Interviewer: The target is a GP-PDE domain-containing protein from unclassified Candidatus Omnitrophota.

Target sequence: MVELDVQVTLDGRLVIFHDKRLERTTDGRGVLTHTRYADAARLDAGGWFHPRFSGERILLVSQALRRIPPRMGVNLELKRTAAPRPLIRRLLRLLRHVPKQRRILLSSFDPGLIRLAASSRRPRALICRAQPDRSLRQAIRLGCAAWHPFHTLVTPRRVAAAHAAGLRVHAWTVDEVRAARRLTRMGVDGIFTNDPARLARISR

Starting nanobody, numbered sequentially along the chain: QVQLVESGGGLVQVGGSLRLSCVVSGSVDDIYYIGWYRQAPGKRREMVADIDSFGTILYAGSVKGRFTISRDNAKKTSYLQMNNVKPEDTGVYYCRLYYDKHYWGQGTQVTVSS

Designer: Every structure and binding change here is a model's prediction, not a measurement.

Interviewer: What does Y33L+G55T do?

Designer: It ranks far worse, so the starting nanobody stays the reference. Its Tyr33, in CDR1, rests against target Ala145 and Arg168, while Gly55 in CDR2 has no stable contact. The variant cannot be placed reliably, and either mutation could be responsible.

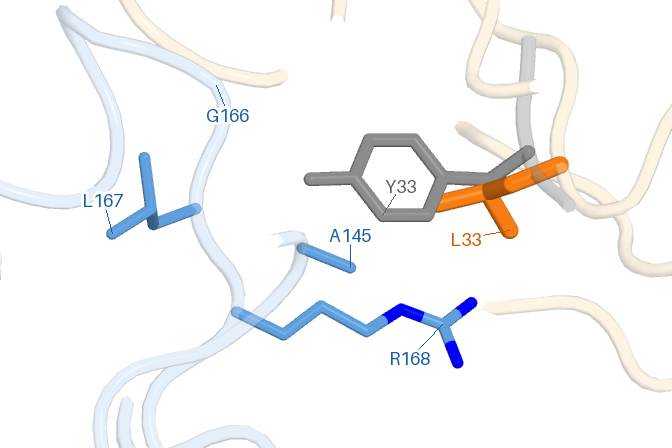
Y33L near target Ala145 and Arg168, with the old side chain gray, the new one orange and the target's residues blue. Only one of the repeated predictions is pictured each time, with dashes for its possible hydrogen bonds; the text counts only contacts that most of the models share.

Interviewer: And D30F, in CDR1?

Designer: The predicted effect is positive, and this becomes the reference. Asp30 forms a salt bridge with target Lys100; phenylalanine gives that up and lies against both Lys100 and Gln101. The ring probably gains more from covering their carbon chains than the charge pair offers.

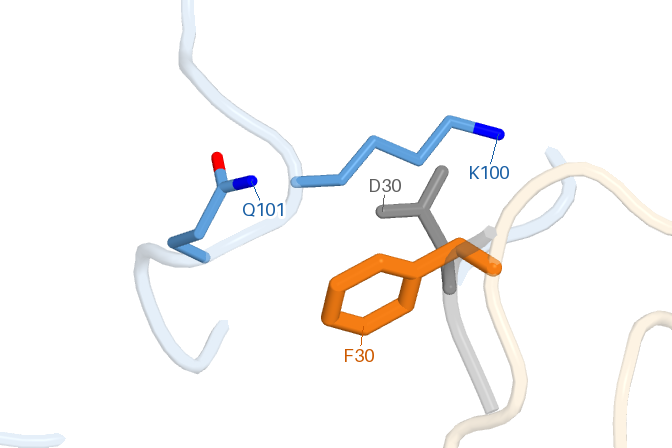
D30F with target Lys100 and Gln101.

Interviewer: What about F30I+F54L?

Designer: That ranks far worse and is dropped. Both binder rings, Phe30 and CDR2's Phe54, touch target Gln101. Their replacements lose it, keeping only Lys100 and Arg103 respectively, and binder Asp100 loses its backbone hydrogen bond to target Arg124. Smaller, branched side chains may cover this patch poorly.

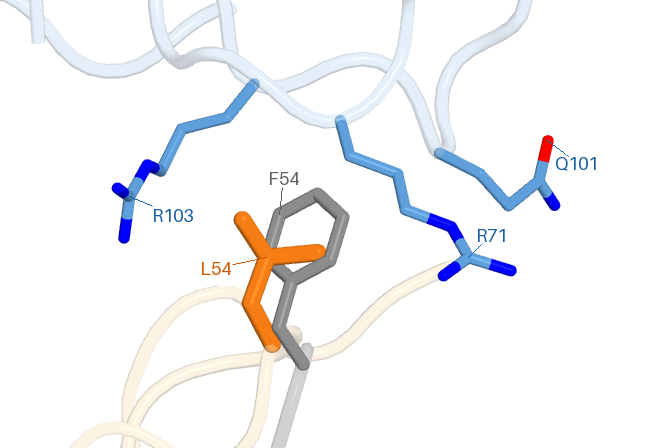
F54L with target Arg71, Gln101 and Arg103.

Interviewer: How does Y33W+Y98T fare?

Designer: It is predicted to bind far more weakly, with no trustworthy pose. In the reference, which stays, Tyr33 meets target Arg168, and Tyr98 in CDR3 lies across Pro123, Cys144 and Ala145 while hydrogen-bonding to the Gly143 backbone. Threonine may be too short for that, or tryptophan too bulky at 33.

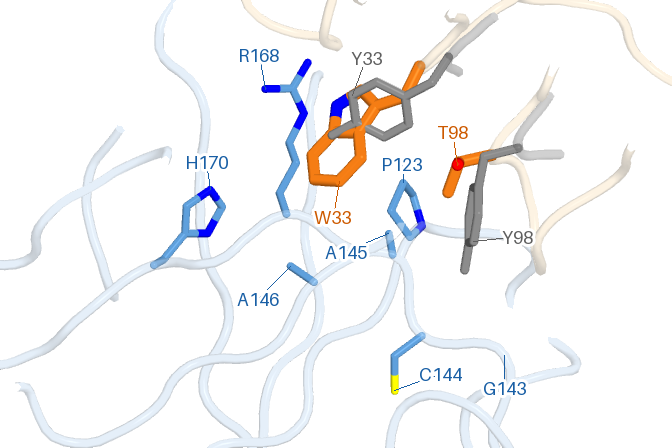
Y33W+Y98T with target residues including Pro123, Gly143, Cys144, Ala145 and Arg168.

Interviewer: Next is D100E, in CDR3.

Designer: It ranks about the same and is not kept. Both residues touch target Arg121 and hydrogen-bond to Arg124 through their own backbone, so the extra length appears to add nothing.

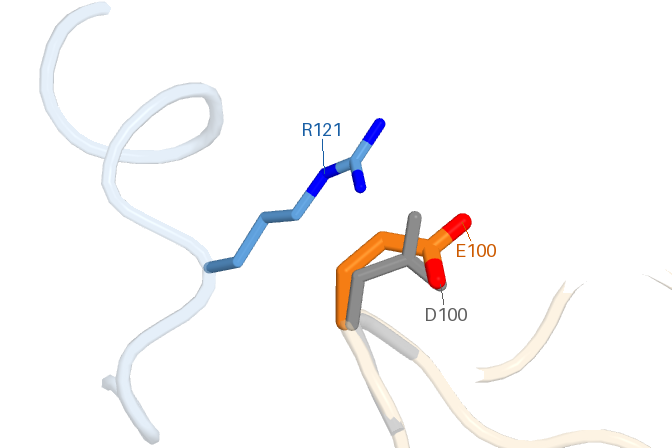
D100E beside target Arg121.

Interviewer: What happens with Y32M, in CDR1?

Designer: The predicted effect is negative, so Tyr32 stays. It sits against target Pro123 and hydrogen-bonds to the Arg121 backbone. Methionine keeps the proline contact but lacks a hydroxyl, which may explain the drop.

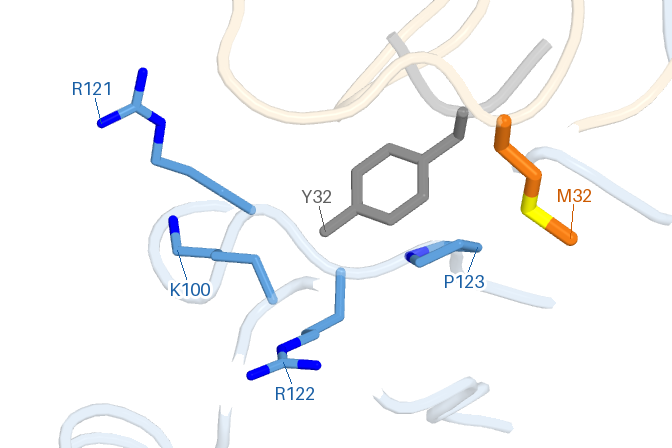
Y32M with target Arg121, Arg122 and Pro123.

Interviewer: And Y32P?

Designer: It also ranks worse and is set aside. Proline likewise keeps target Pro123 and loses the bond to Arg121. Binder Tyr33 and Leu58 pick up Pro123 and Asp189 respectively, apparently without compensating.

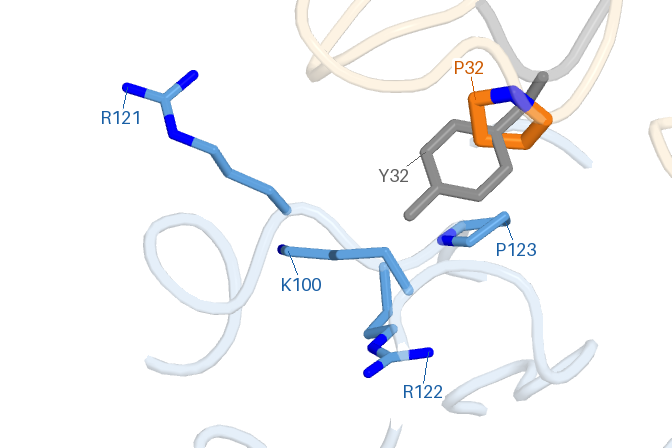
Y32P with target Arg121, Arg122 and Pro123.

Interviewer: What comes of F54Y+T56K, both in CDR2?

Designer: The pair is predicted to bind more tightly and becomes the reference. Tyr54 gives up target Gln101 but stays against Arg103 and adds a hydrogen bond to its backbone. Thr56 only grazes Arg103, and Lys56 finds no lasting partner. The new hydroxyl is a plausible explanation, though neither mutation appears alone.

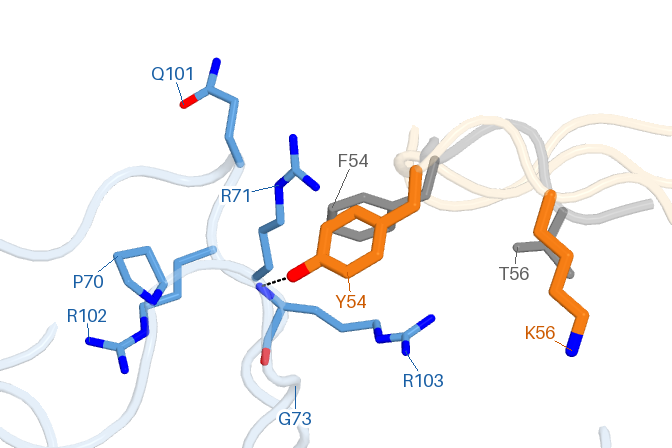
F54Y+T56K with target residues including Gln101, Arg102 and Arg103.

Interviewer: What does D100T change?

Designer: The predicted effect is neutral, and the reference stands. Threonine preserves the contact with target Arg121 and the backbone bond to Arg124, while binder Asp29 gains a salt bridge to Arg121. A negative charge at 100 seems dispensable.

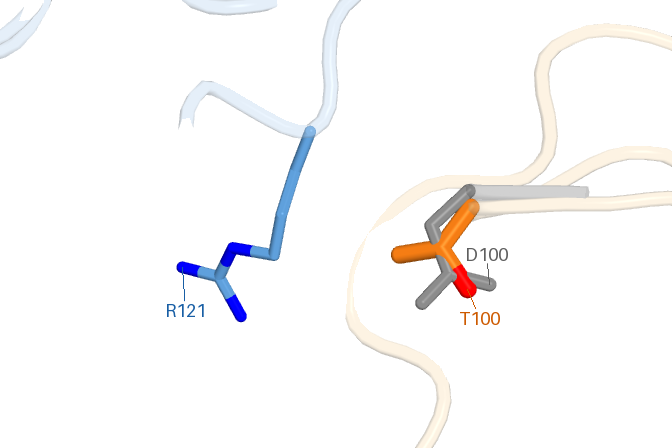
D100T beside target Arg121.

Interviewer: How about Y54Q+R96H?

Designer: It ranks worse, so neither carries forward. Gln54 still touches and hydrogen-bonds to target Arg103, though no longer to its backbone. In CDR3, Arg96 bonds to the target's Gly166 backbone, which the shorter histidine hardly reaches. Either the lost ring or the lost reach could matter.

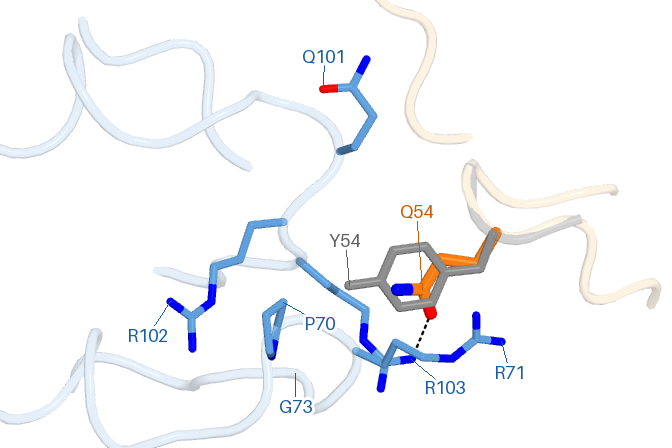
Y54Q with target residues including Gln101, Arg102 and Arg103.

Interviewer: And F30M+H102Y?

Designer: The predicted effect is strongly negative, and the reference holds. Met30 retains target Lys100 and Gln101. In CDR3, His102 bonds to the target's Cys144 backbone and lies against Gly166 and Leu167. Tyrosine keeps that packing, adds Ala145, and bonds to the Ala145 and Gly166 backbones instead. Framework Trp104 loses target Ala165, but the contacts do not readily explain so large a drop.

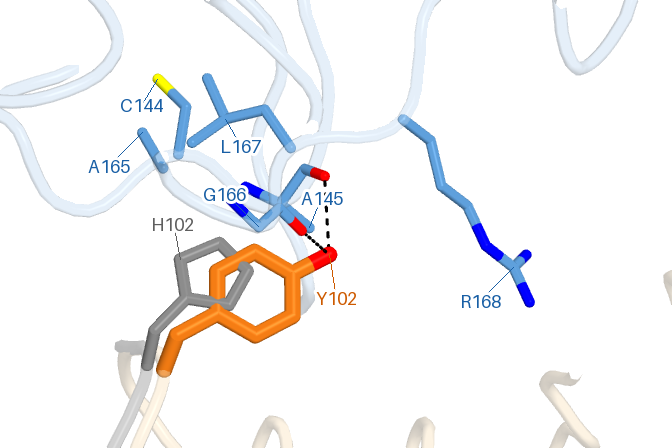
H102Y with target Cys144, Ala145, Ala165, Gly166 and Leu167.

Interviewer: What does D29S+Y32M do in CDR1?

Designer: This variant is predicted to bind more weakly and is discarded. Ser29 cannot replace Asp29's salt bridge with target Lys100. Met32 reaches Ala145 as well as Pro123, but again lacks the bond to Arg121. Contacts shift elsewhere too, with binder Phe30 leaving Lys100 for Arg103. Y32M already ranks worse alone, so the cost of serine is unclear.

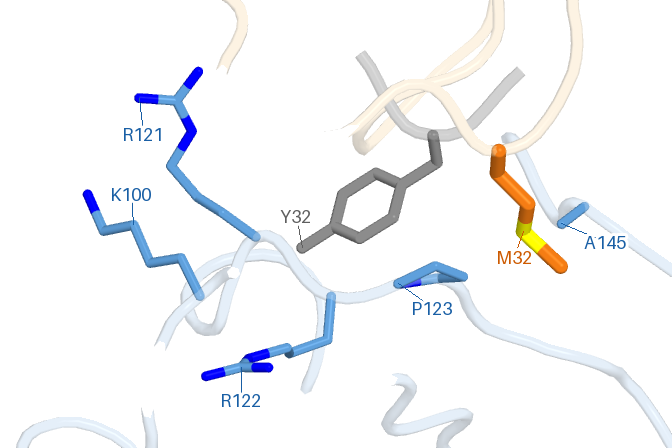
Y32M with target Lys100, Arg121, Pro123 and Ala145.

Interviewer: What about Y32F+Y99G?

Designer: It ranks worse and is not adopted. Phe32 keeps target Pro123 but cannot bond to the Arg121 backbone. Tyr99, in CDR3, both lies against Arg121 and hydrogen-bonds to it, whereas glycine scarcely touches it. Together they probably loosen the hold on that arginine.

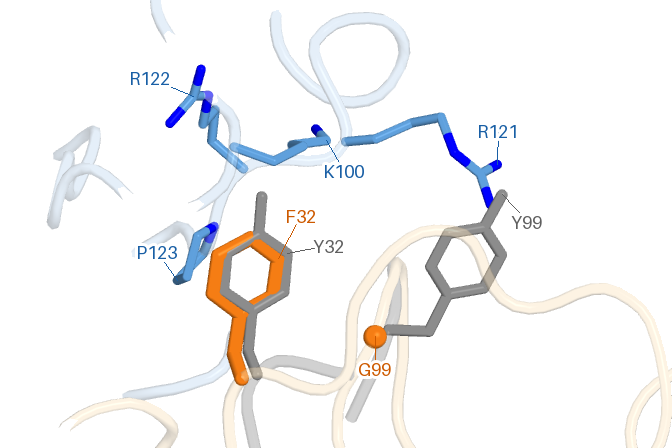
Y32F+Y99G with target Arg121, Arg122 and Pro123.

Interviewer: How does L58Y, in CDR2, compare?

Designer: It ranks better, making it the new reference. Leu58 only brushes target Arg168, while tyrosine settles against it. An aromatic face suits arginine's flat, charged end, which may explain the gain. Binder Asp29 also picks up a salt bridge with target Arg121.

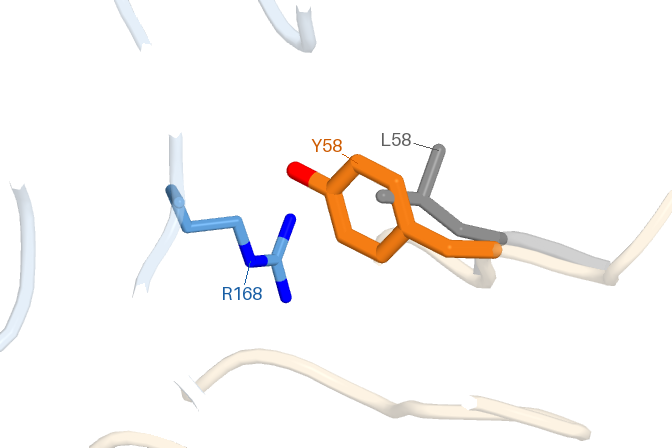
L58Y beside target Arg168.

Interviewer: And F30M+Y99A?

Designer: The predicted effect is negative, so both reference residues stay. Met30 holds target Lys100 but loses Gln101, and Ala99 gives up tyrosine's hydrogen bond and most of its contact with Arg121. Reduced coverage at either site could be the cause.

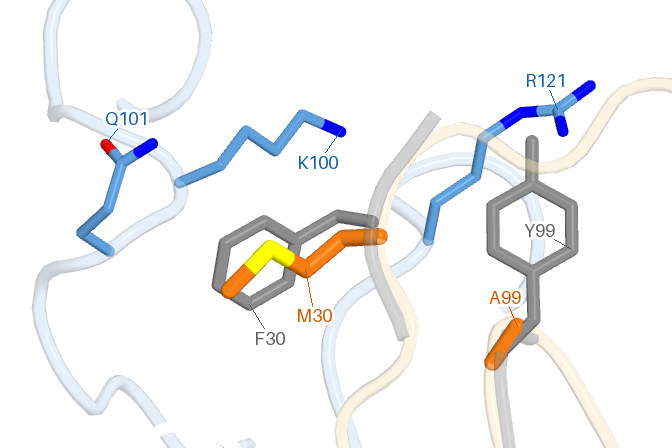
F30M+Y99A with target Lys100, Gln101 and Arg121.

Interviewer: What happens with Y32F+D50E?

Designer: It ranks far worse, has no dependable pose, and is dropped. In the reference, Tyr32 bonds to the target's Arg121 backbone, and Asp50 in CDR2 forms a salt bridge with Arg168. Phenylalanine removes the hydroxyl, while glutamate keeps the charge but may position it poorly. Their effects cannot be separated.

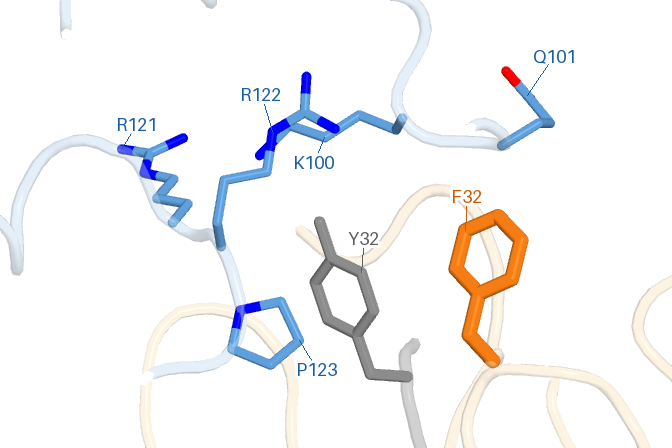
Y32F, with the variant laid onto the earlier design's pose, near target Arg121, Arg122 and Pro123.

Interviewer: What does Y99L+D100G do in CDR3?

Designer: It is predicted to bind more tightly and takes over as the reference. Leu99 loses tyrosine's hydrogen bond but still lies against target Arg121. Gly100 keeps the bond to Arg124 and adds a backbone-to-backbone bond with Arg121, perhaps because glycine lets the loop bend differently.

CDR1 adjusts too: the Ser27 backbone bonds to target Arg121, Asp29 switches its salt bridge from Arg121 to Lys100, and Tyr32 trades its hydrogen bond for contact with Arg122. That bond is therefore not indispensable, and neither mutation can take sole credit.

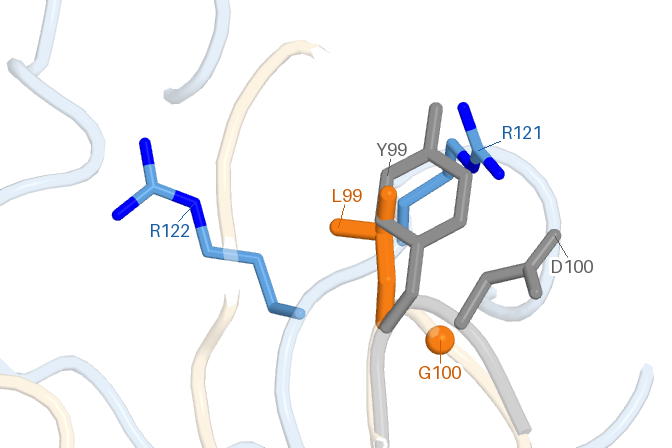
Y99L+D100G with target Arg121 and Arg122.

Interviewer: Which design is best overall?

Designer: The one carrying D30F+F54Y+T56K+L58Y+Y99L+D100G. It ranks far better than the start, with a confidently predicted interface.

Final sequence: QVQLVESGGGLVQVGGSLRLSCVVSGSVDFIYYIGWYRQAPGKRREMVADIDSYGKIYYAGSVKGRFTISRDNAKKTSYLQMNNVKPEDTGVYYCRLYLGKHYWGQGTQVTVSS

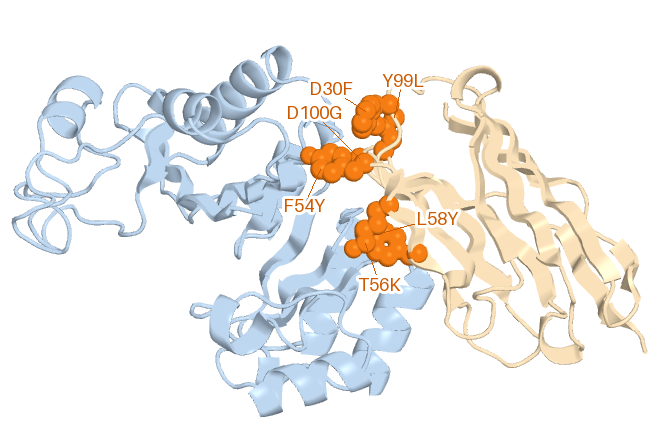
The whole final complex, with the target pale blue, the binder pale orange and side chains that differ from the start as orange spheres.

Interviewer: What does this target want from a binder?

Designer: The predictions favor aromatic rings against its long, polar side chains: binder Phe30 on target Lys100 and Gln101, Tyr54 on Arg103, and Tyr33 and Tyr58 on Arg168, which also pairs with binder Asp50. Tyrosine is preferred at binder position 32, beside target Pro123.

They also favor hydrogen bonds to the target's backbone, supplied by binder Arg96, Tyr98 and His102 around target Gly143 to Ala145 and Gly166. Framework Tyr37, Arg44, Arg45 and Trp104 cover the neighboring alanine-rich helix and Gly166. Binder position 100 works mainly through its backbone and needs no charge; glycine there, paired with Leu99, suits target Arg121.

Avoid methionine or proline at binder position 32. Be wary of shrinking 96 or 98, putting glycine or alanine at 99, removing the rings at 30 or 54, or altering 33, 50 or 102, although those warnings rest on paired mutations.